Biochemist: A tryptophan sits on one of the target's strands, among the many aromatic rings of this site. The target is a bacterial ferredoxin: MDNDPFQSLVKKLKIKPGVKHIFLCADQRRAKCCSYEDGMKSWDYLKNRTAELVREEKINVLRTKANCLRFCFKGPIIVIYPDAVWYHSCTPVVIEKILERHIKQGKVVKEYEINLRFLGKK

The starting minibinder is: GVYYIDISEMSDEQLEDLLDFLQQLLDAVRRNRDKISPEWLKAYEAAIELEMEIFRIQLEKRRNQ

Modelled complex:
């Protein structure tokens, strides 16, 4: 429909309730998108809060720590599947917003969204 | 604010790094397959694999200049 196949995929996967998988990108091998310390703060927060959501609120959510991208753009990075939504600057404060709005309410936290698209130069 | 990334302007190195990262995520989804229904696993794989294909096609277009 539109010229952006990535956005077309997002529409197809914008979908049914079900388990979401949160991937936190924190460089364990090389400091690229954020310091190791900042990445671990965010990981610890995400791990603990998702465990609480599962245990206490029965919200099905998975999380995985992933090695970071080599090029730097405003880490830590979170990607959520199957939604294919990418977030930047994922400090504990931002993670809490993602959990409350995206995970619980199904609303993208646009102020921290990374929007991958073909803008195209002619 | 929203951070825009134009795929058409990404370097080959950036595209390769994204492909490596997405492969890592795909592997992680498969390791967690016991926690995900088969239909949701297919949705996760489809989303990640399509993203990878978009970046592969962009790399191939540049090599055909």
């Amino acid at each position: 429909m539109d010229n952006d196949p990535f956005q077309s995929l997002v529409k197809k996967l914008k979908i049914k309730p079900g388990v979401k998988h949160i991937f936190l990108c924190a460089d364990q091998r090389r400091a690229k998108c954020c310091s190791y310390e900042d990445g671990m703060k965010s990981w610890d927060y995400l791990k603990n809060r998702t465990a609480e959501l599962v245990r206490e609120e029965k919200i099905n959510v998975l999380r995985t720590k992933a090695n970071c991208l080599r090029f730097c753009f405003k880490g830590p990075i979170i990607v959520i599947y199957p939604d294919a939504v990418w977030y930047h600057s994922c400090t504990p404060v931002v993670i809490e917003k993602i959990l409350e709005r995206h995970i619980k309410q199904g609303k993208v936290v646009k102020e921290y969204e990374i929007n991958l698209r073909f803008l195209g130069k002619k | 604010g929203v951070y825009y990334i134009d795929i058409s302007e990404m370097s080959d190195e950036q595209l390769e790094d994204l492909l490596d990262f997405l492969q890592q995520l795909l592997d992680a989804v498969r390791r967690n397959r016991d926690k995900i229904s088969p239909e949701w696993l297919k949705a996760y794989e489809a989303a990640i694999e399509l993203e990878m294909e978009i970046f592969r096609i962009q790399l191939e277009k540049r090599r055909n200049q």

Structural biologist: Its short strand pairs with the target's backbone, and its two helices lie across the neighbouring surface. Every structure and binding change here is a computational prediction, not an observation.

Biochemist: In your view, is binder Ile36Val/Ala47Lys a gain or a loss?

Structural biologist: Seemingly a wash in the model. Loop residue 36 trades target Leu62 for Val19. On the second helix, Lys47 reaches beyond target Tyr81 to Phe6 and hydrogen-bonds to Pro82's backbone. Contacts lost along the first helix may offset that.

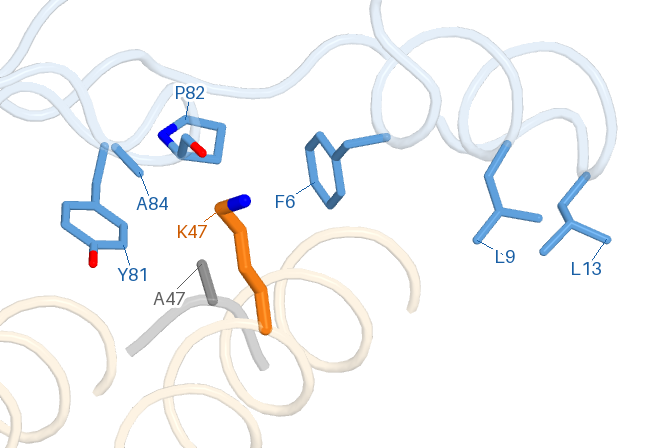
Ala47Lys near target Phe6, Tyr81 and Pro82, with the old side chain gray, the new orange and target residues blue. Throughout, dashed lines are the polar contacts of just the one model drawn; a bond that most other predictions lack is treated as absent in the text.

Biochemist: What's the likely effect of Tyr4Glu/Ile54Leu?

Structural biologist: Likely no real change. Strand residue 4 keeps target Asn115 but releases Arg117, while Leu54 loses target Phe6 and Phe118. New contacts from binder Ser8 and Met10 may compensate.

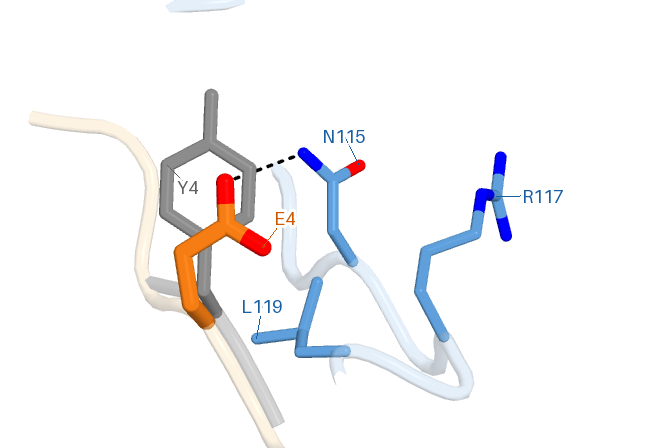
Tyr4Glu beside target Asn115 and Arg117.

Biochemist: Is binding diminished in Glu9Gly/Phe21Tyr/Ile48Lys?

Structural biologist: Yes, greatly, by prediction, and no reliable pose emerges. Binder Phe21 sits against target Cys25, Leu69, Val79 and Trp86, and Ile48 against Tyr81. A hydroxyl or charge may suit those nonpolar contacts poorly. Glu9 has no steady contact to lose.

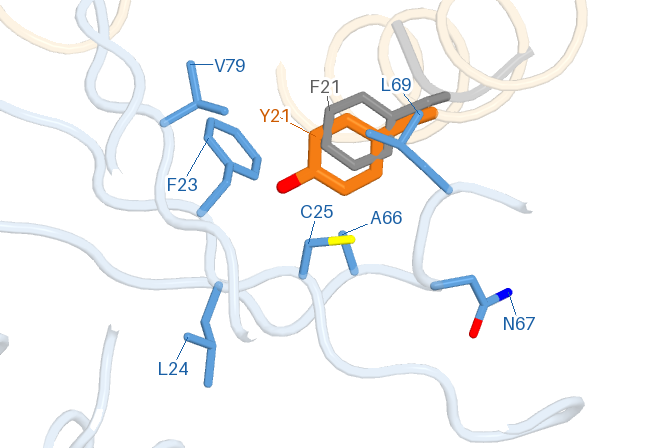
Phe21Tyr, overlaid on the baseline pose, near target Cys25, Leu69 and Val79.

Biochemist: Claim: Gly1Leu/Leu50Arg binds better than the baseline. Agree or disagree?

Structural biologist: Disagree; it's predicted about equal. The binder's first residue loses backbone hydrogen bonds to target His88 and Glu111, residue 50 leaves target Leu9, and the pose shifts. Binder Tyr44 gains a hydrogen bond to target His21, perhaps making up the difference.

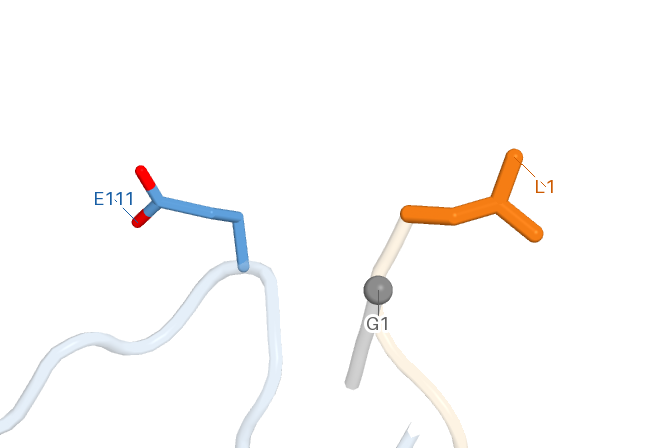
Gly1Leu near target Glu111, with the old binder overlaid on the new pose.

Biochemist: Does Gly1Leu/Phe21Asp/Trp40His make a better binder?

Structural biologist: No, a worse one in the prediction, with no dependable pose. Leu1 is tolerated in the previous design, so suspicion falls on charging Phe21's hydrophobic site, or on shrinking Trp40, which covers target Lys16, Pro17, Gly18 and Pro82.

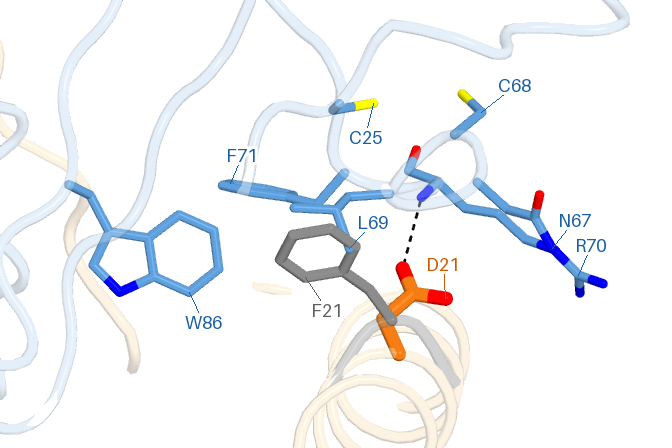
Phe21Asp near target Cys25, Leu69 and Trp86.

Biochemist: Leu18Arg/Lys35Leu/Glu51Ser: keep or toss?

Structural biologist: Toss; predicted binding worsens sharply and the placement is uncertain. Binder Leu18 rests on target Leu69 and Trp86, an awkward spot for a charge. Glu51 hydrogen-bonds to target Tyr81 and Trp86, probably beyond serine's reach. Lys35 only grazes the target.

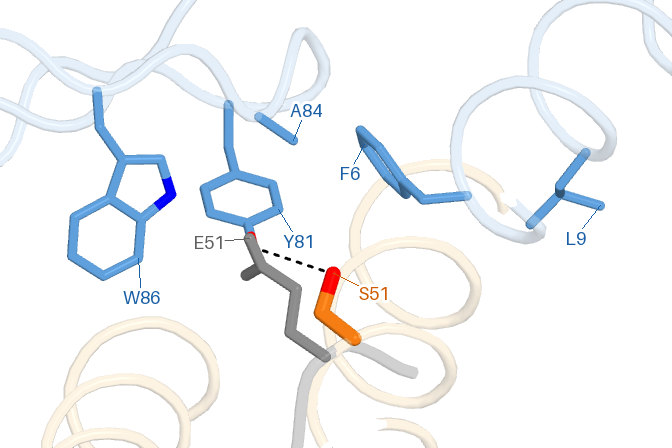
Glu51Ser near target Phe6, Tyr81 and Trp86.

Biochemist: Is Asp6Glu/Asp17Glu/Leu18Val a gain or a loss?

Structural biologist: Seemingly a loss, and the model finds no trustworthy pose. Binder Asp6 hydrogen-bonds to target Leu119's backbone, and Asp17 forms a salt bridge with target Arg70. Longer acids could misalign these, or valine could fall short of Leu18's partners.

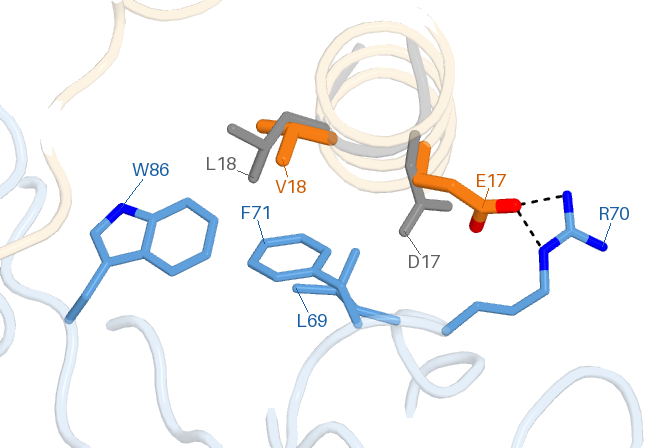
Asp17Glu and Leu18Val beside target Leu69, Arg70 and Trp86.

Biochemist: What should we expect from Ser8Ala/Glu13Tyr/Ala47Gly?

Structural biologist: Likely no real change in binding. Binder residues 8 and 13 give up only glancing contacts, and Gly47 loosens against target Tyr81. The pose shifts, bringing binder Ala28 and Val29 onto target Phe6 while other contacts lapse.

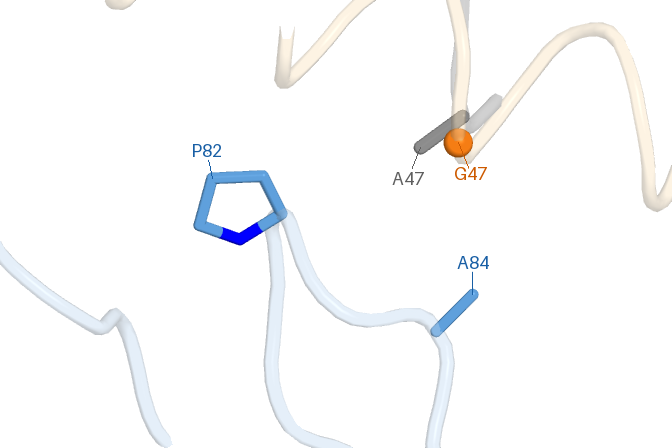
Ala47Gly near target Pro82 and Ala84, with the old binder overlaid on the new pose.

Biochemist: Does Tyr4Gln/Asp6Leu diminish binding?

Structural biologist: No, predicted binding is about the same. Both new strand side chains lean on target Arg117. Leu6 loses the hydrogen bond to target Leu119, which suggests that bond is dispensable here.

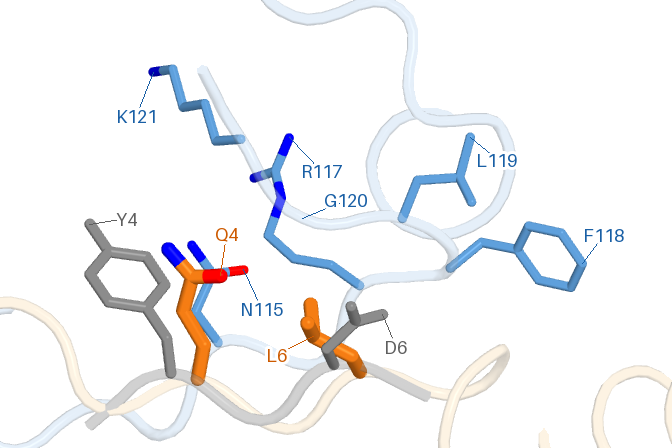
Tyr4Gln and Asp6Leu near target Asn115, Arg117 and Leu119.

Biochemist: Claim: Ile5Val/Asp17Ser/Leu25Tyr beats the baseline. Agree?

Structural biologist: Agree, it's predicted to bind far better, and becomes the baseline. Binder Val5 keeps the backbone pairing and its contacts with target Phe73, Ile114 and Leu116. Ser17 swaps the salt bridge with target Arg70 for a hydrogen bond. Tyr25 retains target Phe23 and Tyr81 and adds a hydrogen bond to His21. A hydroxyl-tipped ring plausibly suits that aromatic, partly polar patch, but the three substitutions share the credit.

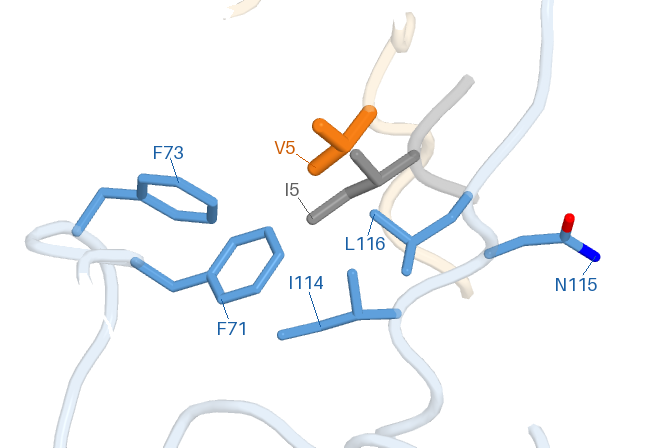
Ile5Val against target Phe73, Ile114 and Leu116.

Biochemist: Does Tyr4Val/Trp40Gln improve on that?

Structural biologist: Yes, in the prediction it does, and both carry forward. Binder Val4 keeps only target Arg117, but its branched side chain favors strands. Gln40 exchanges tryptophan's broad packing for contact with target Gly18 and a hydrogen bond to Val19's backbone. Exposed backbone may welcome an amide, though either substitution could be responsible.

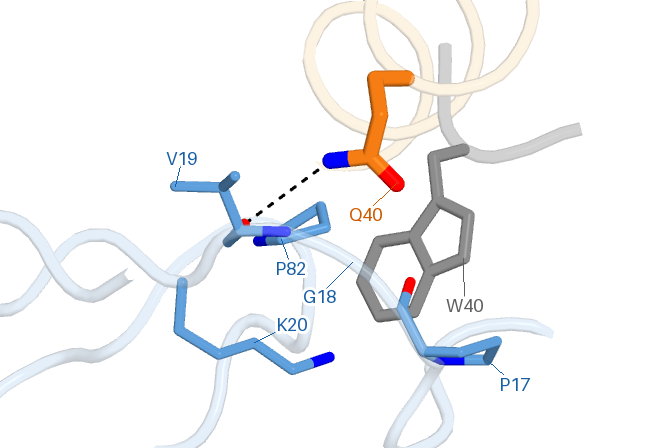
Trp40Gln beside target Pro17, Gly18 and Val19.

Biochemist: Keep or toss Tyr25Lys/Phe55Tyr?

Structural biologist: Toss; computed binding falls steeply, without a credible pose. Lysine replaces the ring lying among target His21, Phe23 and Tyr81 with a flexible, charged chain. Tyr55 also adds a hydroxyl near hydrophobic target Leu116, so both are suspects.

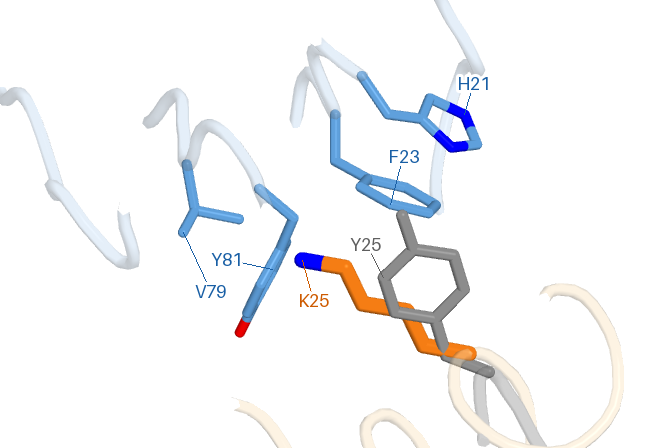
Tyr25Lys, overlaid on the baseline pose, near target His21, Phe23 and Tyr81.

Biochemist: How do you read Val5Asn/Glu13Trp/Gln40Leu, gain or loss?

Structural biologist: Seemingly a large loss, with no settled pose in the model. Asn5 would bring a polar group to target Phe73, Ile114 and Leu116. Trp13 cannot keep the salt bridge Glu13 now makes with target Arg70, and Leu40 lacks glutamine's hydrogen-bonding amide.

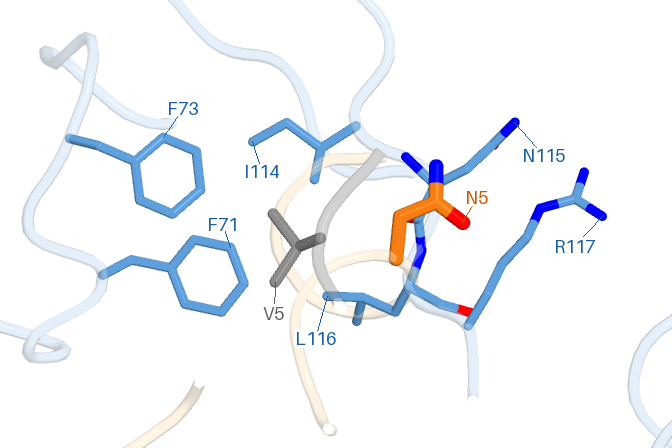
Val5Asn, overlaid on the baseline pose, near target Phe73, Ile114 and Leu116.

Biochemist: What's the likely effect of Tyr3His/Asp6Val?

Structural biologist: Likely a loss in binding. Binder residue 3 keeps target His88 but loses Phe73, Lys74 and its backbone bond to Glu113. Val6 loses target Leu119, but so does the tolerated Leu6, which points tentatively to the smaller ring at 3.

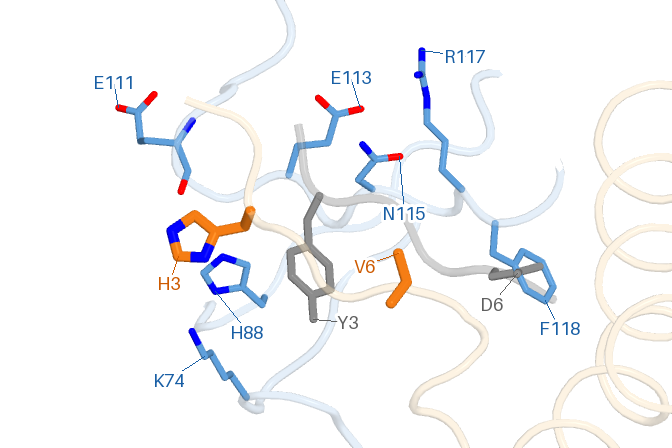
Tyr3His and Asp6Val near target Lys74, His88 and Arg117.

Biochemist: Is binding diminished with Tyr3Pro/Val5Asp?

Structural biologist: Yes, severely, the model says, and it cannot place the binder reliably. Proline lacks the backbone NH used in strand pairing, and Asp5 would push a charge into the target's hydrophobic patch. Either could undo the strand's grip.

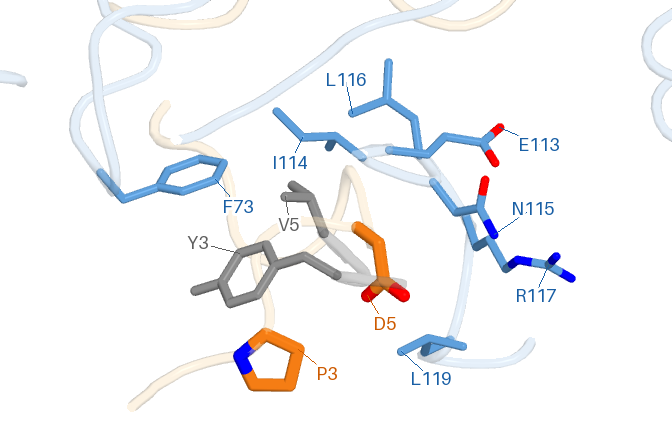
Tyr3Pro and Val5Asp, overlaid on the baseline pose, near target Phe73, Ile114 and Leu116.

Biochemist: Claim: Asp6Tyr/Glu53Trp is the better binder. Agree or disagree?

Structural biologist: Disagree; they're computed to be about equal. Binder Tyr6 trades target Leu119 for Arg117, and Trp53 reaches target Phe6 where glutamate has no steady contact. The added aromatic surface brings no evident net benefit.

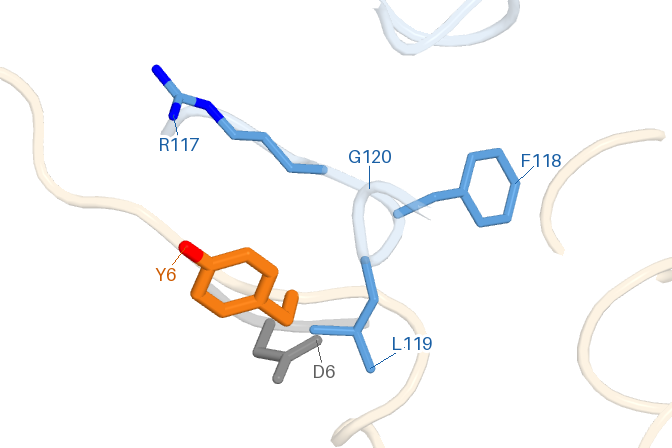
Asp6Tyr beside target Arg117 and Leu119.

Biochemist: Does Gln40Glu/Ile48Thr make it bind better?

Structural biologist: No, far worse by prediction. Binder residue 40 moves its hydrogen bond from target Val19's backbone to Gly18's, Thr48 loses target Tyr81, and Tyr25's bond to target His21 disappears. Both designs altering Ile48 fare badly, hinting that its hydrophobic bulk matters, though neither isolates it.

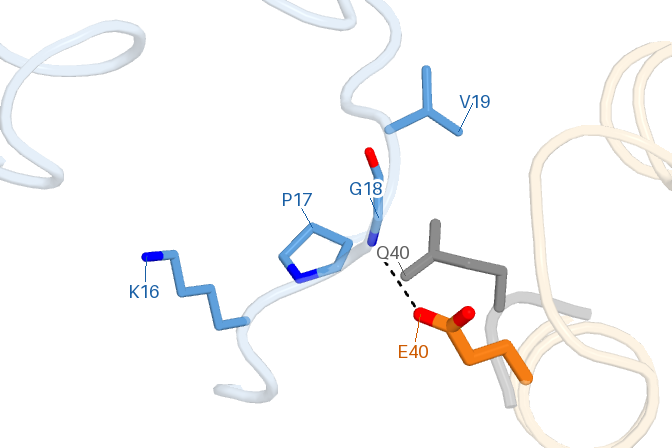
Gln40Glu beside target Gly18 and Val19.

Biochemist: Ala47Phe/Ile57Val: keep or toss?

Structural biologist: Toss; predicted binding drops heavily, leaving no convincing pose. Binder Ala47 sits against target Pro82. Glycine and flexible lysine are tolerated there in earlier designs, so a rigid ring may crowd it. Val57 may also weaken Ile57's contact with target Phe6.

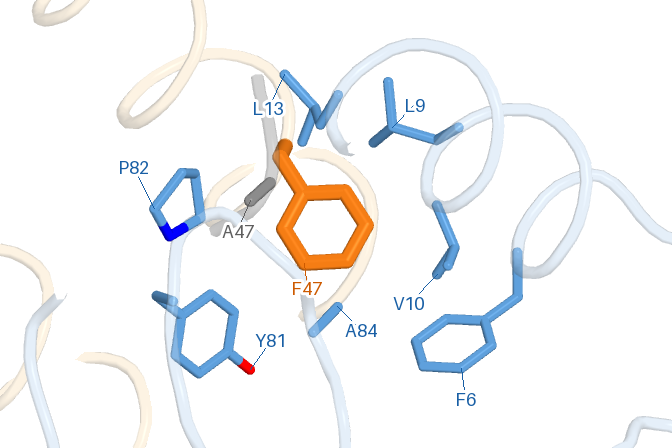
Ala47Phe near target Phe6, Tyr81 and Pro82.

Biochemist: And Gly1Ser/Gln24Arg, gain or loss?

Structural biologist: Seemingly a gain in the model, so both stay. The contacts don't explain it: binder Ser1 only brushes target Lys110, and residue 24 has no steady target contact before or after.

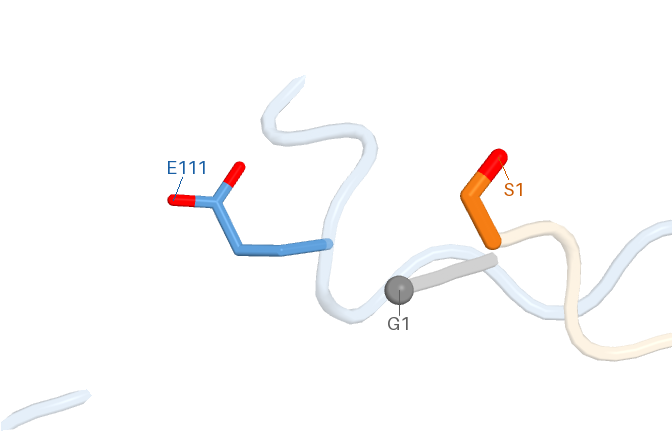
Gly1Ser near target Glu111.

Biochemist: Which design is best overall?

Structural biologist: That last one, predicted to bind far better than the start, with a confidently modelled interface. It carries Gly1Ser/Tyr4Val/Ile5Val/Asp17Ser/Gln24Arg/Leu25Tyr/Trp40Gln.

Its sequence is: SVYVVDISEMSDEQLESLLDFLQRYLDAVRRNRDKISPEQLKAYEAAIELEMEIFRIQLEKRRNQ

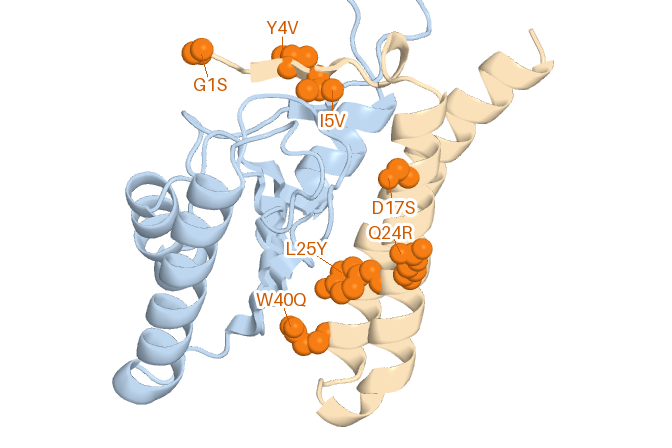
The final complex, target pale blue and binder pale orange, with side chains differing from the start as orange spheres.

Biochemist: So what does this target want from a binder?

Structural biologist: The predictions favor a strand paired with target Asn115 and Arg117, with tyrosine at binder position 3 and a branched hydrophobe at 5. Positions 4 and 6 are more forgiving. On the first helix, they favor Glu13 and Ser17 beside target Arg70, nonpolar Leu18 and Phe21 against Phe71, Leu69 and Phe23, and Tyr25 reaching His21. On the second, they favor a neutral amide at 40, Tyr44 and Ile48 on target Tyr81, alanine at 47, and Glu51 hydrogen-bonding to Tyr81 and Trp86.

With the caution that these substitutions come in groups, the predictions argue against proline in the strand, polar replacements at binder 5, 21 or 48, charge at 18 or 25, and a bulky ring at 47.